A tyrosine followed by a proline marks one loop of the target, a winged helix-turn-helix transcriptional regulator from Nitrosomonas sp. The starting nanobody rested against this pair. All structures and outcomes here were predicted by a model, and none was measured in an experiment.

Target: MPERTEKEIYQIIWLIRRLFRAFAQKSAENLETFGISVADRAVMEFLYPEKKLSVPEIAKQYHVSRQHVQATVNSLLNQELVLSLENPRHKRSPHIMLNENGRMLFESVLRKDEETIKVLFSHLEKNDVHITLKTLQSLLAKLN

Starting nanobody: EVQLVESGGGLVQAGGSLRLSCVASGIEDPLLEMAWYRQPPGNERDWVATIELDGTSYADSVKGRFTVSRDNAKNTLYLQMNSLEPEDTATYYCWDRFFGIWGQGTLVTVSS

Co-folded model of the target and the binder:
């Protein structure tokens, strides 16, 4: 009966919307303890673990304005979490990379995420998680 | 006990091609985000290419010459390297974002 499956897919779509917001709220709560913003985390995520990228390159990959990225990079520089390196090919566009403190802080953020997952989701069966992942990947692939 | 093992390195003349493989073991599912890095002799490790769920990205120095791909059925990441130059000489590493692990590396030497 295709009607039941269609109704269940509709429910999945609705749950994805609700889960996105719930996960985002939990992530923001976790980030407060590290003293970084969601924007800071996003730029650090692009640089992790050892990427050297200019502000224009980060902006292109992140799909946000160069002004937004520059402001975030300035914040990360002030927090001493990133380095600005000379770019021998483009002297006006220095490379940005995580310094050791930035990498360690970002790894601590990742460990906090893992702790949160263990506390909240350790009751999930391995096979159910596996099937859910494959289903979500299939949905995303079809929509791209 | 997830492990990444690179292979396919070797000696090749400039202008030649090589295909590197990175096999992920200890996991049944394809990894979501993987990358290739390389470390030239006496230098720091540099990013080469990333493959994500919905795209690939490349360092400027390899665009148009290198192609990253994966075979989900084999849990294998590939790096096709064409038009190799002596500056491509390096130990090549694969990296997985989810587990935060590196492979042991495979040496590529490009002779003139």
């Amino acid at each position: 009966m295709p009607e039941r499956t269609e109704k269940e897919i509709y429910q999945i779509i609705w749950l994805i919307r609700r889960l996105f917001r719930a996960f985002a709220q939990k992530s923001a709560e976790n980030l407060e303890t590290f003293g970084i913003s969601v924007a800071d985390r996003a730029v650090m995520e692009f640089l992790y673990p050892e990427k050297k990228l200019s502000v224009p390159e980060i902006a292109k990959q992140y799909h946000v304005s160069r002004q937004h990225v520059q402001a975030t990079v300035n914040s990360l520089l002030n927090q001493e979490l990133v380095l600005s390196l000379e770019n021998p090919r483009h002297k006006r566009s220095p490379h940005i990379m995580l310094n050791e403190n930035g990498r360690m802080l970002f790894e601590s953020v990742l460990r906090k995420d893992e702790e949160t997952i263990k506390v909240l989701f350790s009751h999930l069966e391995k096979n159910d998680v596996h099937i859910t992942l494959k289903t979500l990947q299939s949905l995303l692939a079809k929509l791209n | 006990e997830v492990q990444l093992v690179e292979s396919g390195g070797g000696l090749v003349q400039a202008g030649g091609s090589l295909r590197l493989s990175c096999v992920a073991s200890g996991i049944e599912d394809p990894l979501l985000e993987m990358a290739w890095y390389r470390q030239p002799p006496g230098n720091e490790r540099d990013w080469v290419a990333t493959i994500e769920l919905d795209g690939t990205s490349y360092a400027d120095s390899v665009k148009g010459r290198f192609t990253v791909s994966r075979d989900n059925a084999k849990n294998t990441l590939y790096l096709q390297m064409n038009s190799l130059e002596p500056e491509d000489t390096a130990t090549y590493y694969c990296w997985d974002r989810f587990f935060g692990i590196w492979g042991q590396g495979t040496l590529v030497t490009v002779s003139s």

Residues are numbered sequentially along each chain, not by an antibody scheme. Every mutation was in the nanobody, and each mutant was compared with the baseline, the best design up to that point.

## Mutant 1: L53M, R97L

In CDR2, L53 grazed the target's Q137 and L140. In CDR3, R97 formed a salt bridge and a backbone hydrogen bond with the target's E45. The mutant was predicted to destabilize the complex. No reliable pose emerged, perhaps because leucine can make neither of arginine's polar contacts.

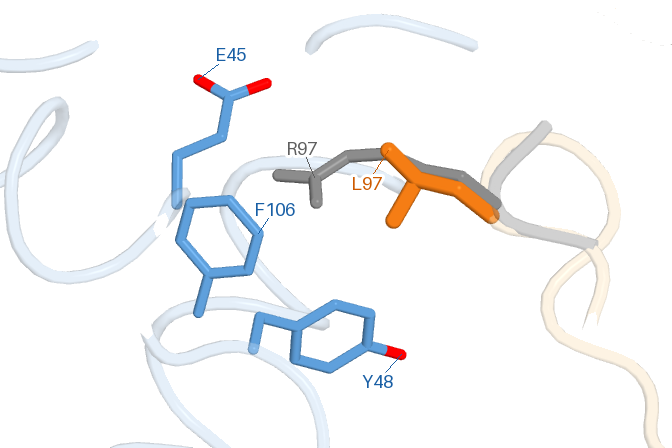
R97L overlaid on the earlier pose near target E45 and Y48, with the old side chain gray, the new one orange and target residues blue. The close-ups each come from a single predicted structure, whose polar contacts are dashed; some don't hold up in repeat predictions, and the text doesn't count them.

## Mutant 2: P30E, G100R

Neither P30 in CDR1 nor G100 in CDR3 touched the target consistently. Replacing both was predicted to stabilize the complex greatly, and the mutant became the baseline. E30 only brushed the target's Q137, while R100 lay against the target's L110 and formed a salt bridge with its E114. Arginine's long chain and charged tip suit these neighbors and probably explain much of the gain, though the mutations were not tested separately.

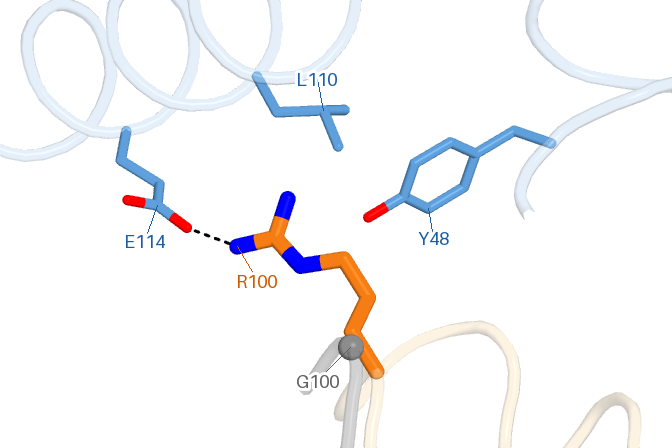
G100R beside target Y48, L110 and E114.

## Mutant 3: D29E, E30Y, Y58H

In CDR1, D29 hydrogen-bonded to the target's H130 and E30 skimmed its Q137; Y58 in CDR2 had no lasting contact. Predicted stability was essentially unchanged, so the baseline stayed. E29 kept the hydrogen bond and reached target K134, Y30 made a backbone hydrogen bond with Q137, and H58 remained unengaged. The added contacts brought no net benefit.

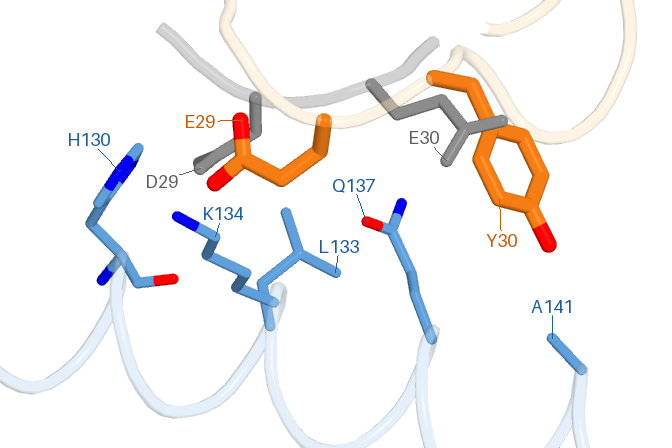
D29E and E30Y near target H130, K134 and Q137.

## Mutant 4: E30K, L53R, S57R

L53 now packed against the target's L140, while E30 and CDR2's S57 lightly touched its Q137 and Q61, respectively. These mutations were predicted to destabilize the complex severely. The model could not place the nanobody with confidence. A long, charged side chain beside L140 may have been a poor fit, but any of the three could have contributed.

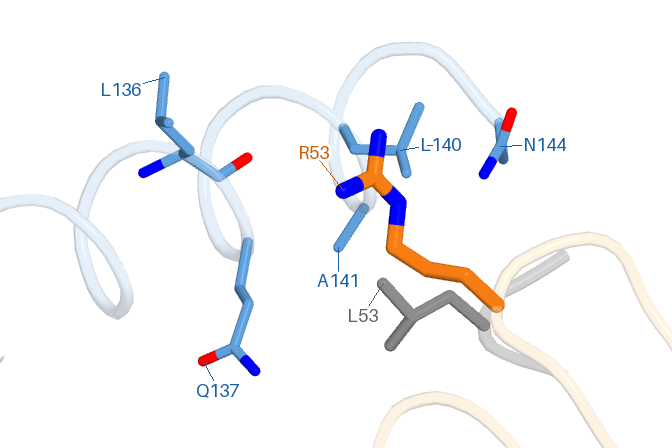
L53R overlaid on the earlier pose near target Q137, L140 and A141.

## Mutant 5: W95Y, R97Y

In CDR3, W95 rested on the target's Y48 and P49, and R97 paired with its E45. A large destabilization was predicted, with no dependable pose. Tyrosine offers less ring surface than tryptophan and lacks arginine's charge, so both contacts may have suffered.

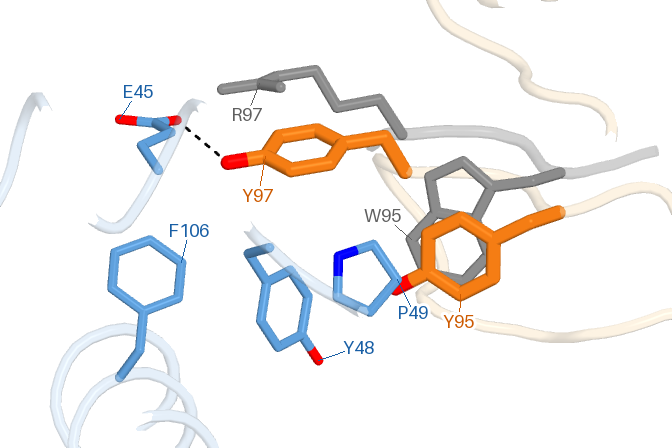
W95Y and R97Y with target E45, Y48 and P49.

## Mutant 6: D54H, R97K

CDR2's D54 lay against the target's N144, and R97 bridged to its E45. The mutant was predicted to leave stability about the same and was not kept. H54 contacted target L140 instead, K97 preserved the salt bridge, and framework D60 gained another with target R89. Lysine seemed an adequate substitute for arginine here.

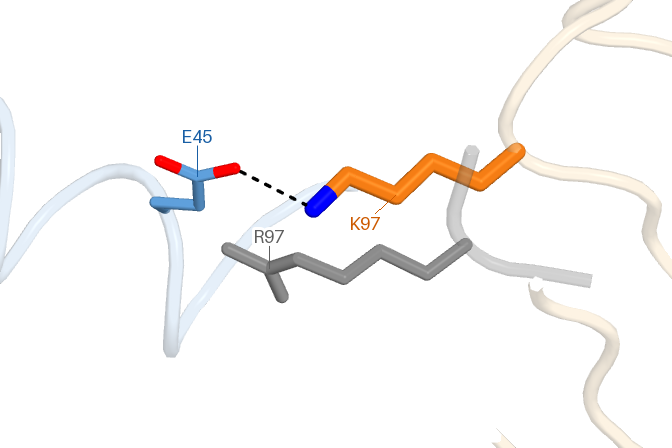
R97K beside target E45.

## Mutant 7: D54Y, Y58D, R97Q

D54 touched the target's N144, Y58 had no steady partner, and R97 was paired with the target's E45. Together, the mutations were predicted to destabilize the complex sharply. Y54 covered target L140 and N144, and D58 found no partner, while Q97 only grazed target E45, Y48 and P49. Set against the lysine mutant, this suggested a preference for a long, basic residue at 97.

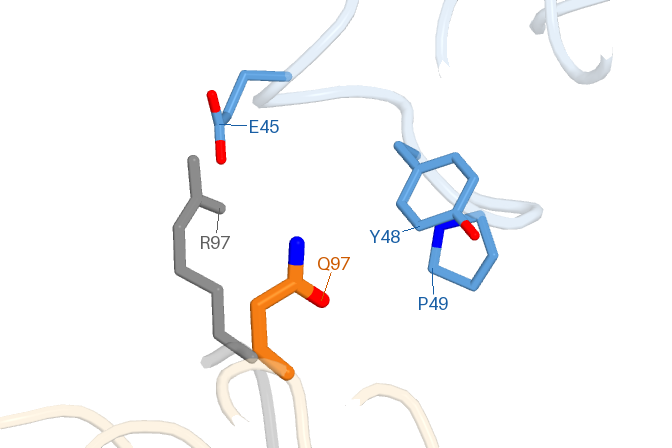
Close-up of R97Q with target E45, Y48 and P49.

## Mutant 8: L53S, W95L

L53 sat against the target's L140, and W95 against its Y48 and P49. The pair was predicted to destabilize the complex heavily. The pose became uncertain, plausibly because both smaller side chains gave up nonpolar surface.

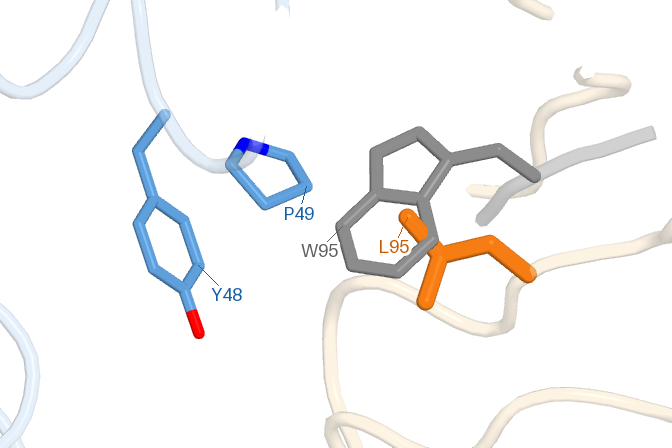
W95L next to target Y48 and P49.

## Mutant 9: D29Y, L53V

D29 hydrogen-bonded to the target's H130, and L53 contacted its L140. This mutant was predicted to stabilize the complex and was carried forward. Y29 lay across target H130 and L133, while V53 retained L140. The aromatic ring probably added useful packing, although valine may also have helped. The gain came even though R97 lost its salt bridge to target E45.

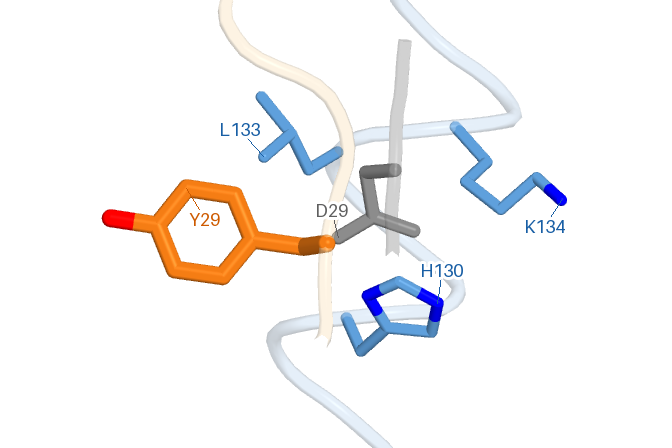
D29Y near target H130, L133 and K134.

## Mutant 10: E28K, R100W

In this baseline, CDR1's E28 formed a salt bridge with the target's K126, while R100 packed against target Y48 and L110 and bridged to E114. The mutations were predicted to destabilize the complex substantially. K28 merely brushed target H130, and W100 touched L110 and E114 without a complementary charge. R97 recovered its salt bridge but lost backbone hydrogen bonds to target E45 and Y48. Packing apparently could not replace the lost polar contacts.

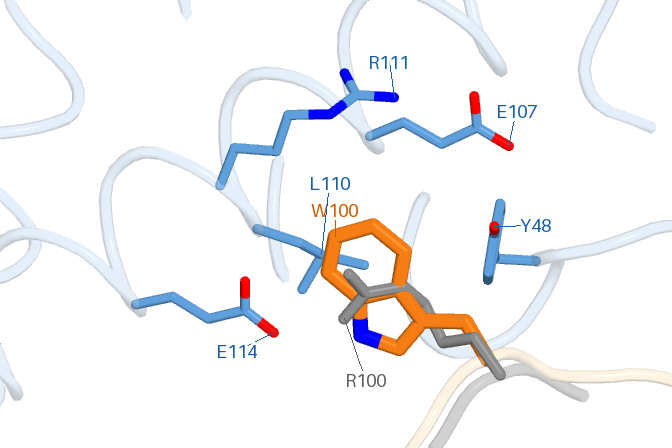
R100W among target Y48, L110 and E114.

## Mutant 11: Y29N, R97Y, R100L

Y29 covered the target's H130 and L133, R97 bonded to the backbone of its E45 and Y48, and R100 engaged its Y48, L110 and E114. Changing all three was predicted to destabilize the complex greatly. No trustworthy pose remained, and the loss could not be assigned to one position.

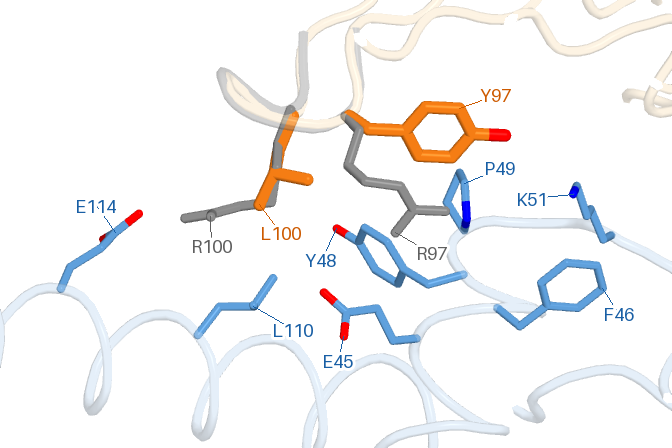
R97Y and R100L overlaid on the earlier pose near target E45, Y48, L110 and E114.

## Mutant 12: D54N, G55K, S57E

In CDR2, D54 and S57 just reached the target's N144 and Q61, respectively, and G55 had no steady contact. The combination was predicted to stabilize the complex and became the baseline. N54 packed against target L140 and N144, and V53 also reached target A141. K55 hydrogen-bonded to the backbone of target Q61, which the nanobody's E57 packed against. Broader contact across CDR2 likely explained the gain.

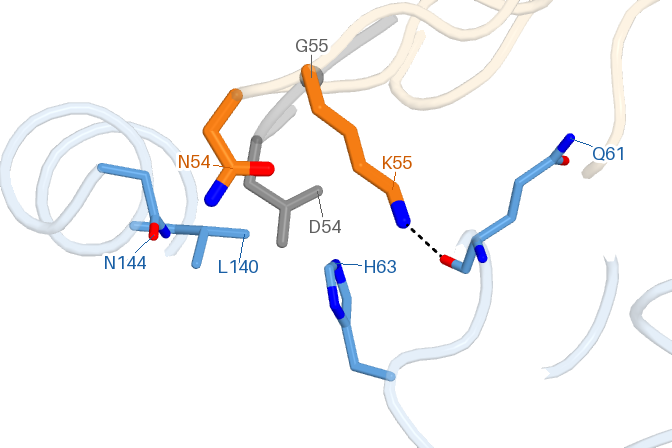
D54N and G55K near target Q61, L140 and N144.

## Mutant 13: E28D, M34L, E52F

E28 now barely reached the target's H130, while CDR1's M34 and CDR2's E52 made no consistent contact. Little change in stability was predicted, and the baseline stood. D28 and L34 behaved like their predecessors. F52 met target L140, but V53 and N54 lost it, suggesting an exchange of contacts with no net gain.

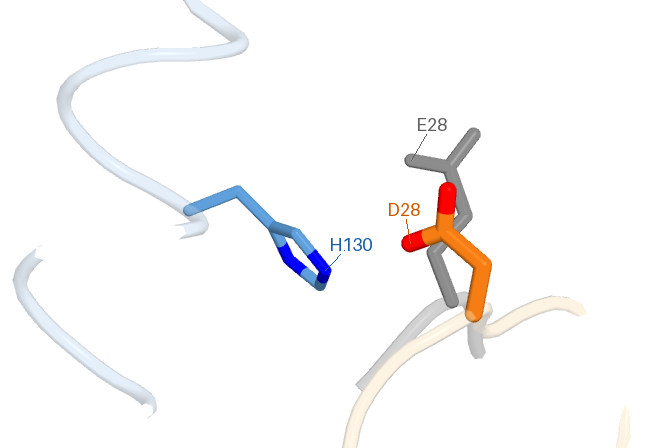
E28D beside target H130.

## Mutant 14: E28H, L32E

E28 skimmed the target's H130, and CDR1's L32 leaned on its Q137. The mutant was predicted to destabilize the complex strongly. H28 still only grazed H130, whereas E32 kept the packing and added a hydrogen bond to Q137. The contacts did not explain the loss, though partly burying a charge may have been costly.

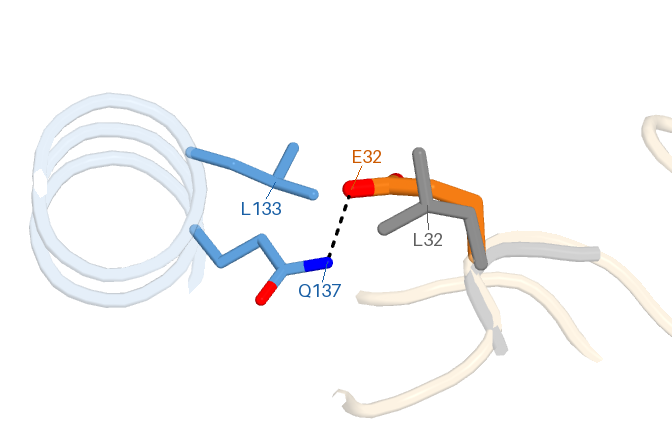
L32E near target L133 and Q137.

## Mutant 15: E30N, N54I

E30 hydrogen-bonded to the target's Q137, and N54 rested on its L140 and N144. The mutations were predicted to be roughly neutral and were not adopted. N30 lost the hydrogen bond, while I54 kept both contacts. Either both positions were tolerant or the effects canceled.

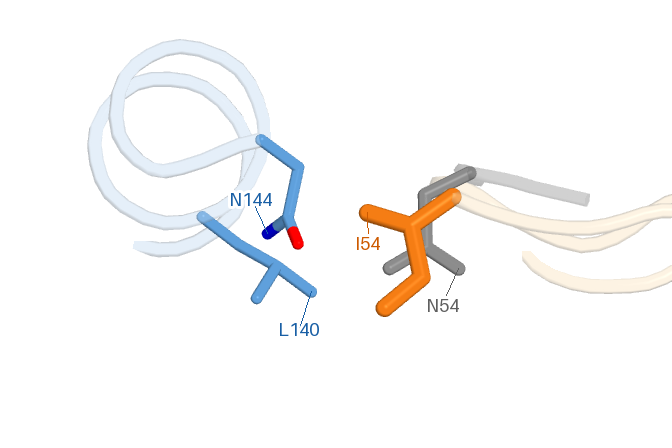
N54I with target L140 and N144.

## Mutant 16: Y29R, L32G

Y29 packed against the target's H130 and L133, and L32 against its Q137. This pair was predicted to destabilize the complex. R29 retained only H130 and G32 lost steady contact, so reduced CDR1 packing was the likely cause.

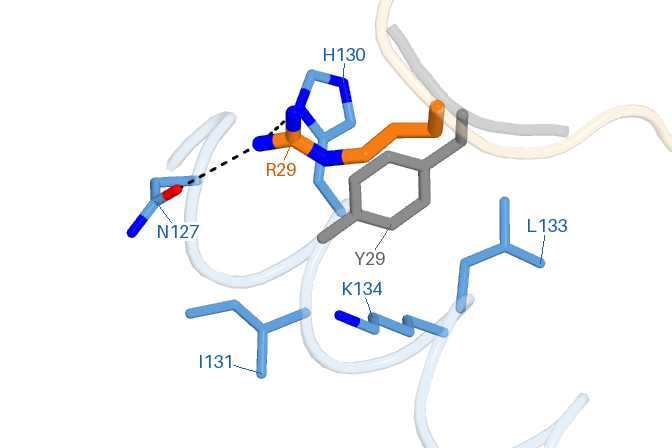
Y29R near target H130, L133 and K134.

## What the predictions favor

Mutant 12 was the best design, predicted to form a far more stable complex than the starting nanobody, with a confidently modelled interface. It carried D29Y, P30E, L53V, D54N, G55K, S57E and G100R.

Final nanobody: EVQLVESGGGLVQAGGSLRLSCVASGIEYELLEMAWYRQPPGNERDWVATIEVNKTEYADSVKGRFTVSRDNAKNTLYLQMNSLEPEDTATYYCWDRFFRIWGQGTLVTVSS

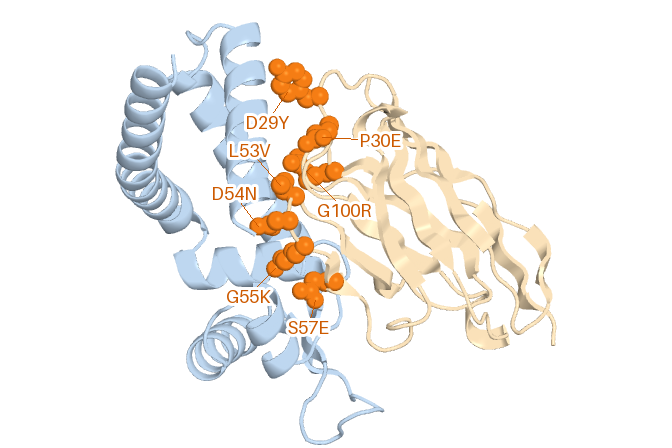
The final complex, with the target pale blue, the nanobody pale orange and the mutated side chains as orange spheres.

Because mutations always came in groups, the preferences at single positions are inferences. In CDR3, the predictions favor tryptophan at 95 over the target's Y48 and P49, and arginine at 100 spanning its Y48, L110 and E114. Position 97 suits arginine or lysine near target E45, although the final R97 made a backbone hydrogen bond there and no salt bridge.

In CDR1, they favor tyrosine at 29 against target H130 and L133, and leucine at 32 against target Q137. In CDR2, they favor a compact nonpolar residue at 53 beside target L140 and A141, with K55 and E57 reaching target Q61. Positions 30 and 54 appear more tolerant.

The framework was never mutated but held the target's loop: Y37 and W102 packed against target P49 and E50, W47 lay against target K51 and L53, and R45 and D46 formed salt bridges with target E50 and K52, respectively.

The predictions argue against shrinking W95, removing the positive charge at 97 or 100, placing a long or polar side chain at 53, and giving up the packing at 29 and 32.